# Recognition of a lipoyl-binding domain by a helical minibinder

The target is a lipoyl-binding domain-containing protein from Bacillota, and the binder is an 89-residue miniprotein.

Target sequence: MEKKLLMPKLRPEMEKAVLCAWLKEVGDEIKSGEPVYEIETDKVVTQVESSYDGVLKSKLYEEGDTVDVLLPVALVEEKQEAV

Starting binder sequence: DLSEEEVRAEFERIAAEMSEEEREHFAGLFERMRRAFEGLNSPREVARRLREQASAGEAEVLKNPKVKRFLMRQILLYFRRKERRRRQQ

The two are predicted to dock like this:
Amino acid sequence: MEKKLLMPKLRPEMEKAVLCAWLKEVGDEIKSGEPVYEIETDKVVTQVESSYDGVLKSKLYEEGDTVDVLLPVALVEEKQEAV
Amino acid sequence: DLSEEEVRAEFERIAAEMSEEEREHFAGLFERMRRAFEGLNSPREVARRLREQASAGEAEVLKNPKVKRFLMRQILLYFRRKERRRRQQ
Repeated sequence: MEKKLLMPKLRPEMEKAVLCAWLKEVGDEIKSGEPVYEIETDKVVTQVESSYDGVLKSKLYEEGDTVDVLLPVALVEEKQEAV
Repeated sequence: DLSEEEVRAEFERIAAEMSEEEREHFAGLFERMRRAFEGLNSPREVARRLREQASAGEAEVLKNPKVKRFLMRQILLYFRRKERRRRQQ
């Protein structure tokens, strides 16, 4: 199942942030709570963690891009294990 | 808001974790970044130029998150200063 990682809105007045670094590559396995990319707002760098277990499917922006909050930044193919 | 002294100190802290060969690649990336400022107009363009023109050794150094963070910070500071100067004419 495909899930989106969004540019987080960390404060009410925040409208955008810079994508500073990808910490994962397309095809990498990702665990919930694991950092996937870093962003910068007002000189503060924050790691954005996945909420999902899965595989990084797509990077929607490049390092150095400014991205509006709440837009999708990455696509994760979520793994759903059989019970 | 980093001074030249602070920038050099952070560079050296990161470089201290490297072999001499890796350090040479890191220094080369830093110098190429500075030269790219003269011809490019956005952080994305500079970051892309560094990746696309990286030697194999530079590409390995660019995988290090501390290196990525350091270089992007310098790139962003450059363009923010450039924008301030442009507005002041």

The target's site includes strand residues Val18 to Trp22, Glu38, Glu40, Val45, Gly64 and Asp65, along with loop residues Leu23, Lys43, Glu62 and Glu63. It thus mixes acidic groups with small nonpolar surfaces. The starting binder meets it with helix 3 (Pro43, Arg44, Arg48, Arg51) and helix 5 (Pro65, Lys68, Arg69, Met72, Leu76, Arg80).

All structures and binding effects here, however plausible, are computed and not measured. Each mutant is made from the best design so far, initially the starting binder, and compared with it.

## 1. R48F+R80Y

R48F+R80Y leaves a much weaker predicted binder. Beforehand, the binder's Arg48 in helix 3 forms a salt bridge with target Glu62, and its Arg80 in helix 5 forms one with target Glu40. The mutant cannot be placed reliably on the target. Neutral aromatic rings cannot replace these charge pairs, a likely cause of the decline, and both arginines stay.

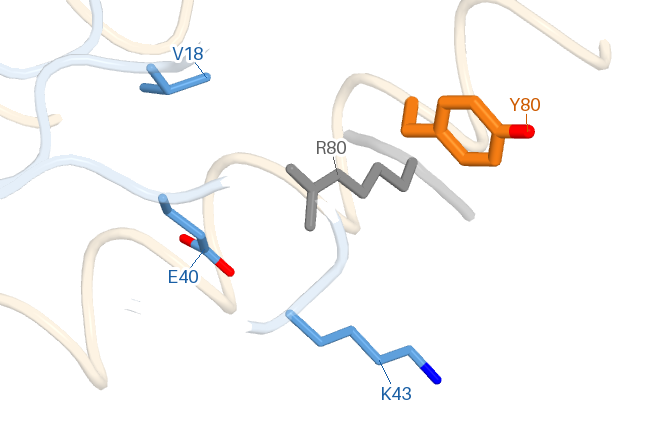
R80Y beside target Val18, Glu40 and Lys43, with the old side chain in gray, the new one in orange and target residues in blue. Only one of the repeated predictions is pictured each time, with dashes for its possible hydrogen bonds; the text goes by what most predictions agree on, which may be fewer bonds.

## 2. D1Y+R48L

The predicted affinity conferred by D1Y+R48L trails far behind that of the starting design. The binder's Asp1, in the terminal loop, only grazes target Lys43, whereas Arg48 pairs with target Glu62. Neither replacement holds a lasting contact. The missing salt bridge seems the greater loss, and the mutant is dropped.

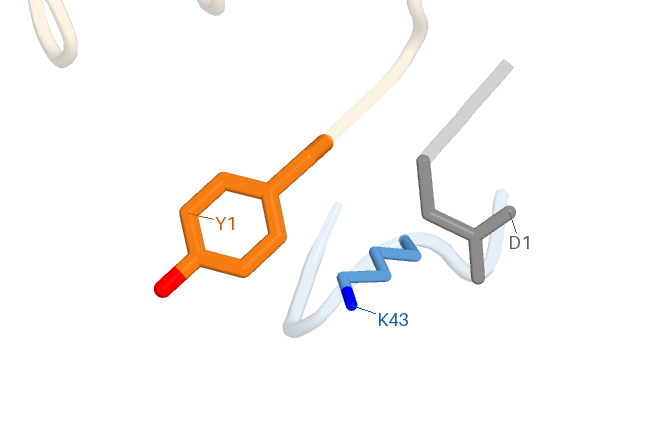
D1Y near target Lys43.

## 3. S19T+R80W

In silico, S19T+R80W should lower affinity. Binder loop position 19 has no stable contact as serine or threonine. Trp80 gives up the arginine's bridge to target Glu40 and finds no other partner. Binder Lys68 gains a hydrogen bond to the backbone of target Trp22, but this apparently fails to compensate. Neither mutation is kept.

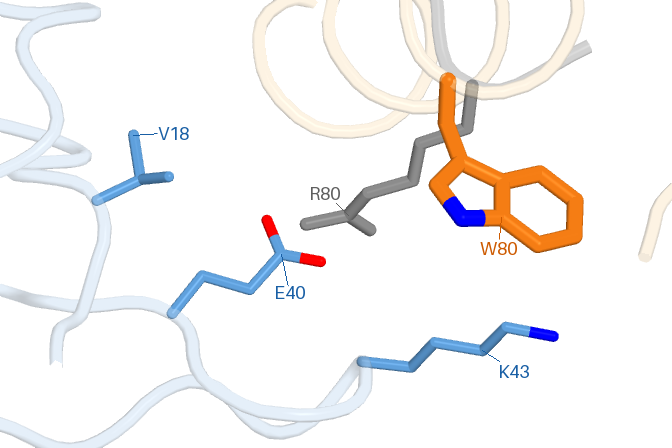
R80W with target Val18, Glu40 and Lys43.

## 4. R48M+L76I

With R48M+L76I, the modelled binder appears to bind far less tightly. In binder helix 5, Ile76 preserves the leucine's contact with target Val18 and also reaches Glu40, while binder Arg80 adds a hydrogen bond to the backbone of target Asp42. Met48, long but uncharged, loses hold of target Glu62. Suspicion again falls on position 48, and the pair is discarded.

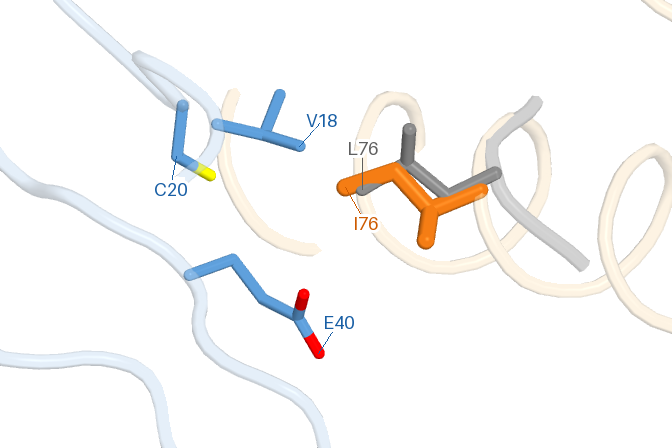
L76I with target Val18, Cys20 and Glu40.

## 5. K68R+M72H

Given K68R+M72H, the mutant is expected to fall far short of the starting design. In binder helix 5, Lys68 lies against target Ala21 and pairs with Glu63, and Met72 nestles against target Cys20, Glu63 and Gly64. No dependable complex emerges after mutation. Arginine conserves the charge, so the rigid, polar histidine may be the poorer fit, but the effects cannot be separated. Both original residues remain.

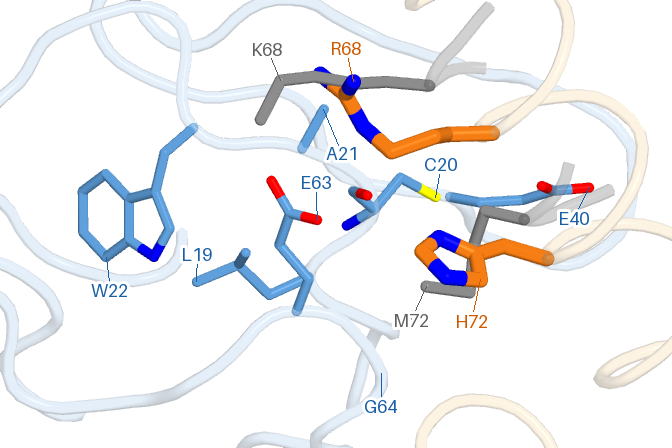
K68R and M72H with target Cys20, Ala21, Trp22, Glu63 and Gly64.

## 6. L2M+Q74N

L2M+Q74N is predicted to favor complex formation. Neither binder position 2, in the terminal loop, nor position 74, in helix 5, engages the target consistently before or after, so the contacts do not explain the gain. Both mutations are carried forward in the new best design so far.

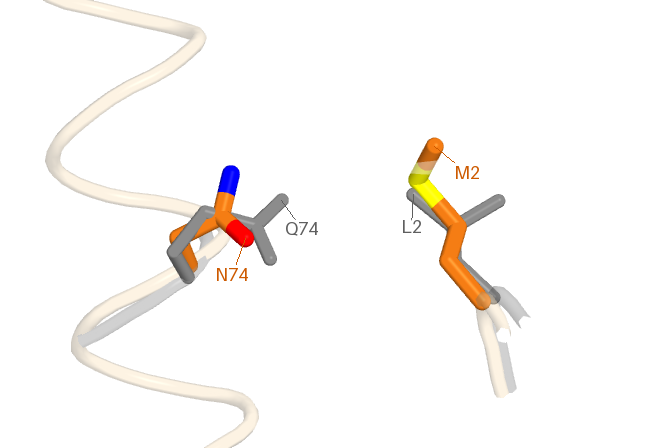
L2M and Q74N, with no target residue close enough to be drawn.

## 7. A47F+R69K

A47F+R69K leaves a far weaker binder in the prediction. Binder Ala47 in helix 3 rests against target Glu63, while Arg69 in helix 5 pairs with target Glu38 and lies along Val45. The mutant's position on the target is uncertain. Phenylalanine may crowd a space suited to a methyl group, and lysine, though positive, lacks arginine's reach and broad hydrogen-bonding head. Neither is adopted.

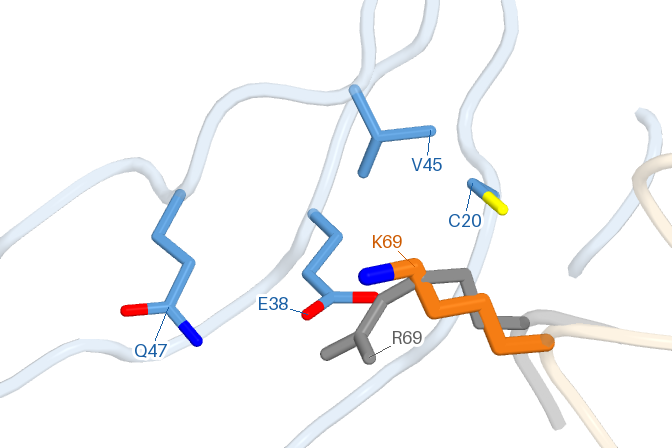
R69K with target Cys20, Glu38, Val45 and Gln47.

## 8. R51P+M72F

The computed affinity conferred by R51P+M72F is far below that of the best design so far. Binder Arg51 had bridged to target Glu62, and Met72 had fitted against target Cys20, Glu63 and Gly64; the mutant has no trustworthy binding mode. Proline removes a charge and may distort helix 3, while phenylalanine cannot flex as methionine does. The pair is set aside.

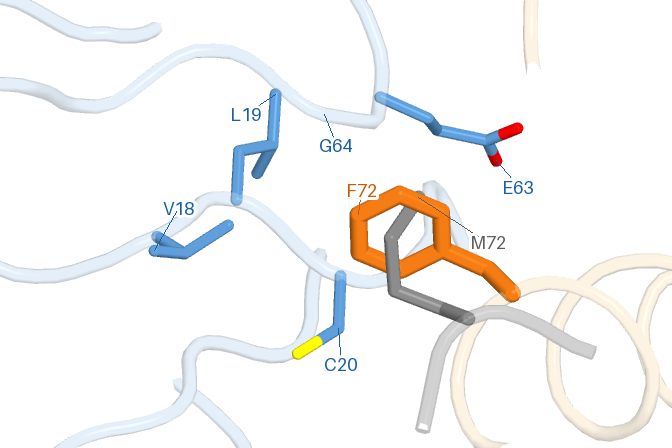
M72F with target Val18, Cys20, Glu63 and Gly64.

## 9. R69W+R73H

In silico, R69W+R73H should lower affinity sharply. Both arginines of the binder lie against target Val45, and Arg69 also pairs with Glu38. Trp69 loses that bridge and merely brushes Val45, while His73, a turn further along helix 5, makes only a glancing contact with target Glu40. The rings seem to supply neither the charge nor the packing, so both are rejected.

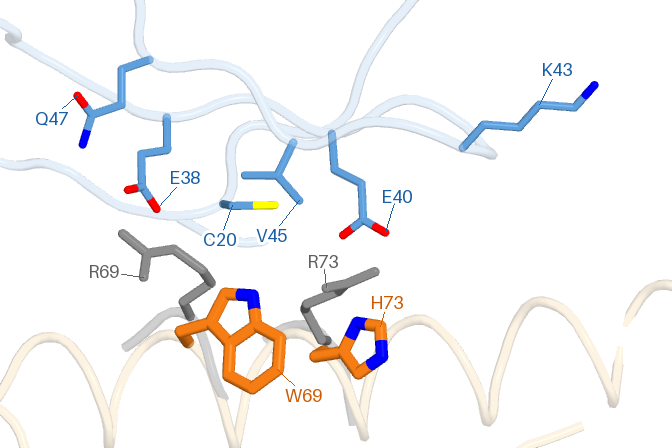
R69W and R73H with target Glu38, Glu40, Lys43 and Val45.

## 10. K66A+R73M

With K66A+R73M, the binder is predicted to bind more tightly. Binder position 66 in helix 5 has no persistent contact either way. Where Arg73 leaned on target Val45, Met73 spreads across Glu40, Lys43 and Val45. A flexible, neutral chain plausibly suits the valine and the aliphatic stems of its neighbors, and avoids repelling Lys43, although K66A may also contribute. Both mutations join L2M+Q74N in the best design so far.

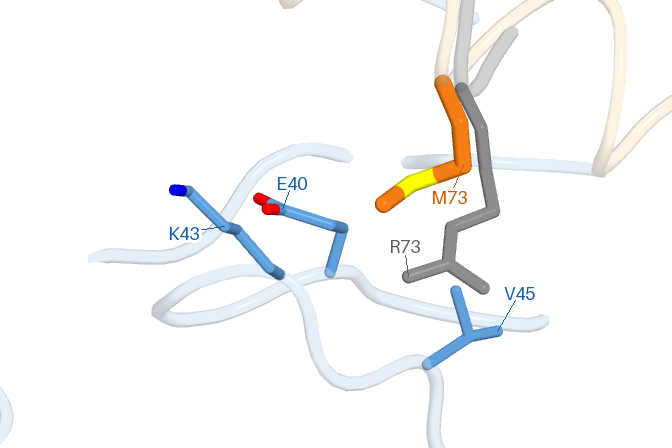
R73M with target Glu40, Lys43 and Val45.

## 11. R44V+R48A

Given R44V+R48A, the mutant is expected to bind far more weakly than the best design so far. Binder Arg44 lies against target Glu62 and Asp65 and forms salt bridges to both, with Arg48 also pairing with Glu62. Short, neutral replacements yield no convincing complex, probably because helix 3 loses much of its attraction to this acidic patch. The arginines are retained.

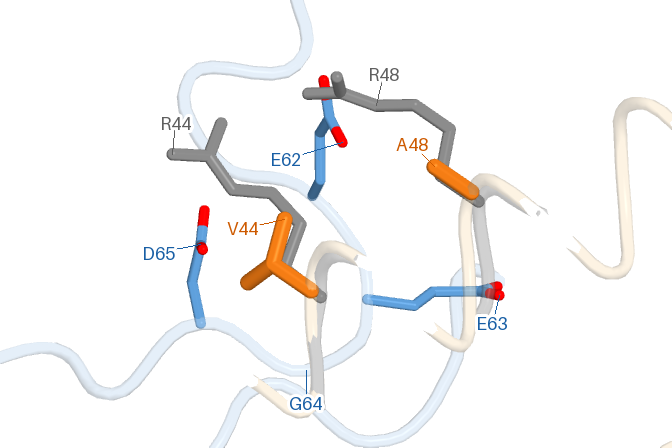
R44V and R48A, laid onto the earlier design's pose, with target Glu62, Glu63, Gly64 and Asp65.

## 12. P43V+R69K

P43V+R69K is predicted to disfavor complex formation strongly. Binder Pro43 in helix 3 sits against target Gly64, where the absence of a side chain allows close approach, and Arg69 engages target Glu38 and Val45. The mutant cannot be positioned with confidence and is dropped. This recurrence with R69K suggests that charge alone is insufficient there, though Val43 may share the blame.

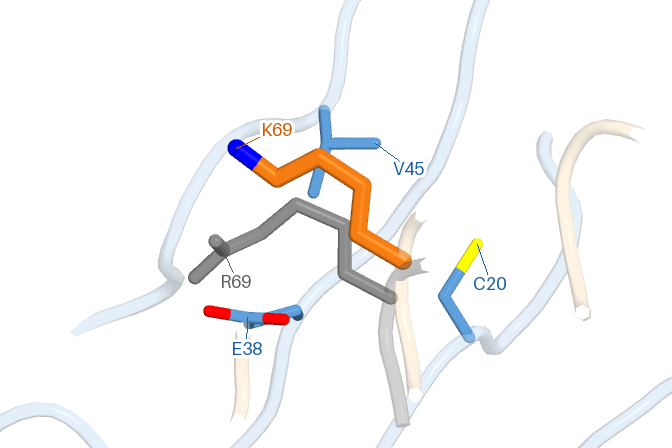
R69K with target Cys20, Glu38 and Val45.

## 13. R69G+M72E

R69G+M72E leaves a much poorer predicted binder, with no well-defined place on the target. Glycine removes the binder side chain that met target Glu38 and Val45, and can loosen a helix. Glutamate puts a negative charge where Met72 touched target Cys20, Gly64 and the likewise negative Glu63. Either could be costly, and neither is kept.

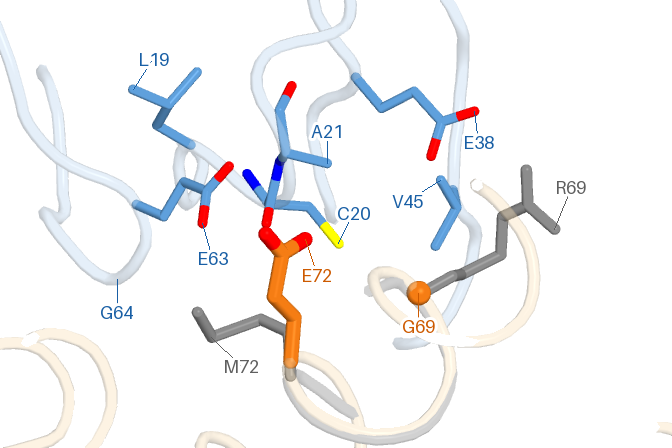
R69G and M72E, laid onto the earlier design's pose, with target Cys20, Glu38, Val45, Glu63 and Gly64.

## 14. D1K+M72V

The predicted affinity conferred by D1K+M72V falls far below that of the best design so far. In that design, binder Asp1 forms a salt bridge with target Lys43, which Lys1 cannot make. Val72 still meets target Cys20 but seems too short for Glu63 and Gly64. Binder Lys68 now leans on target Glu63, yet Met73 loses target Lys43 and Leu76 loses a contact with target Glu40. The mutant is abandoned.

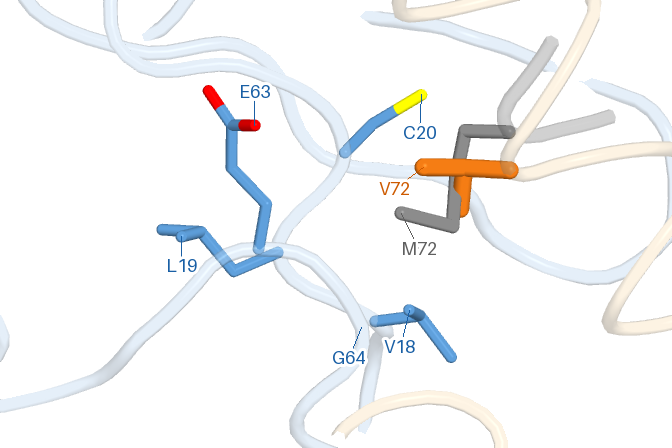
M72V with target Val18, Cys20, Glu63 and Gly64.

## 15. D1E+R69Q

In silico, D1E+R69Q should reduce affinity greatly. Binder Glu1 keeps the aspartate's charge but not its bridge to target Lys43. Gln69 still lies against target Val45 but forfeits the salt bridge to Glu38, and binder Lys68 loses its hydrogen bond to the backbone of target Trp22. Packing alone seems inadequate at position 69, and the pair is not retained.

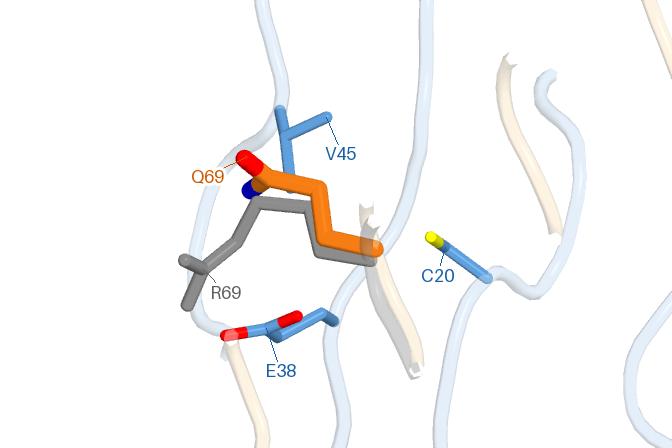
R69Q with target Cys20, Glu38 and Val45.

## 16. K68R+R69Y

With K68R+R69Y, the binder appears in the model to bind much less tightly. Binder Lys68 had engaged target Ala21, Glu63 and the Trp22 backbone, and Arg69 had engaged target Glu38 and Val45. No reliable arrangement replaces these contacts. Tyrosine offers Glu38 no countercharge, and the bulkier Arg68 may fit poorly. Both mutations are discarded.

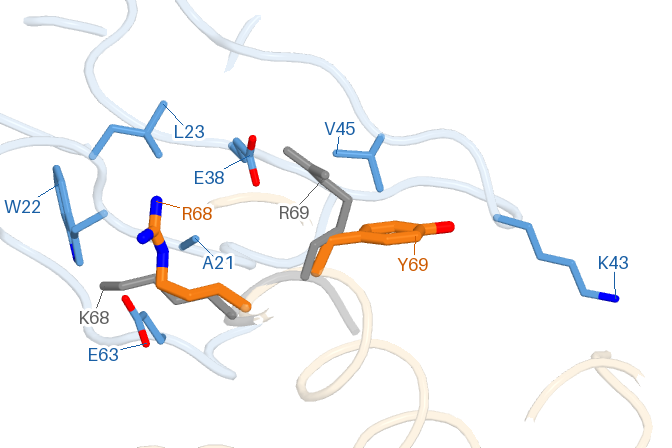
K68R and R69Y with target Ala21, Trp22, Glu38, Val45 and Glu63.

## 17. A47V+R48D

Given A47V+R48D, the mutant is expected to lag far behind the best design so far. Binder Val47 keeps the alanine's contact with target Glu63, and Lys68 gains packing there. However, Asp48 loses the bridge to target Glu62, and so does the neighboring binder Arg44. Charge reversal beside an acidic loop is the likelier culprit, and neither mutation is taken up.

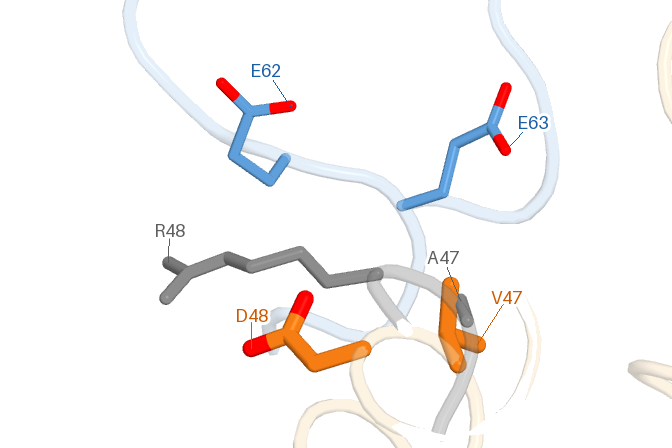
A47V and R48D with target Glu62 and Glu63.

## 18. A47G+R69Y

A47G+R69Y is predicted to hinder complex formation severely, and the binding mode becomes uncertain. Gly47 lacks the binder's methyl group that touched target Glu63, and Tyr69 displaces the arginine that served target Glu38 and Val45. The result fits a need for that arginine, although glycine may also destabilize helix 3. The pair is rejected.

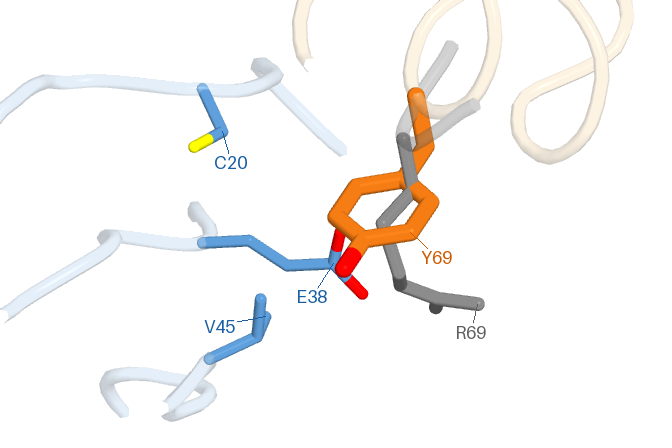
R69Y with target Cys20, Glu38 and Val45.

## The final design and what the target favors

The best design overall is mutant 10, which carries L2M+K66A+R73M+Q74N. It has a confidently modelled interface and is predicted to bind far better than the starting design.

Final binder sequence: DMSEEEVRAEFERIAAEMSEEEREHFAGLFERMRRAFEGLNSPREVARRLREQASAGEAEVLKNPAVKRFLMMNILLYFRRKERRRRQQ

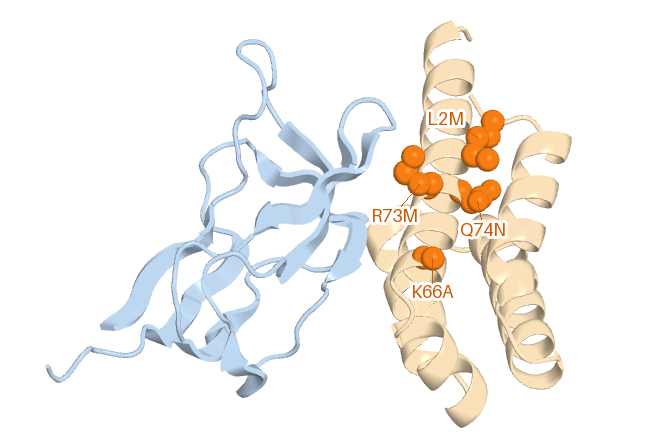
The whole final complex, with the target in pale blue, the binder in pale orange and side chains that differ from the start as orange spheres.

The predictions favor positive side chains facing the target's acidic groups: binder Arg44 and Arg48 at Glu62, Arg44 also at Asp65, Lys68 at Glu63, Arg69 at Glu38 and Arg80 at Glu40. The evidence is strongest for Arg48 and Arg69, since every mutant replacing either fares much worse, even with lysine at 69. Because mutations always come in pairs, individual contributions remain inferences.

Among these charges, the predictions favor flexible nonpolar chains: binder Met72 against target Cys20, Glu63 and Gly64, and Met73 across target Glu40, Lys43 and Val45. Binder Leu76 covers target Val18, the compact Pro43, Ala47 and Pro65 meet target Gly64, Glu63 and Leu23 respectively, and Asp1 complements target Lys43.

The changes to avoid, on these predictions, are neutralizing or reversing the salt-bridging charges, introducing acids beside target Glu62 and Glu63, replacing Met72 with rings or short branched chains, and putting proline or glycine within the contacting helices.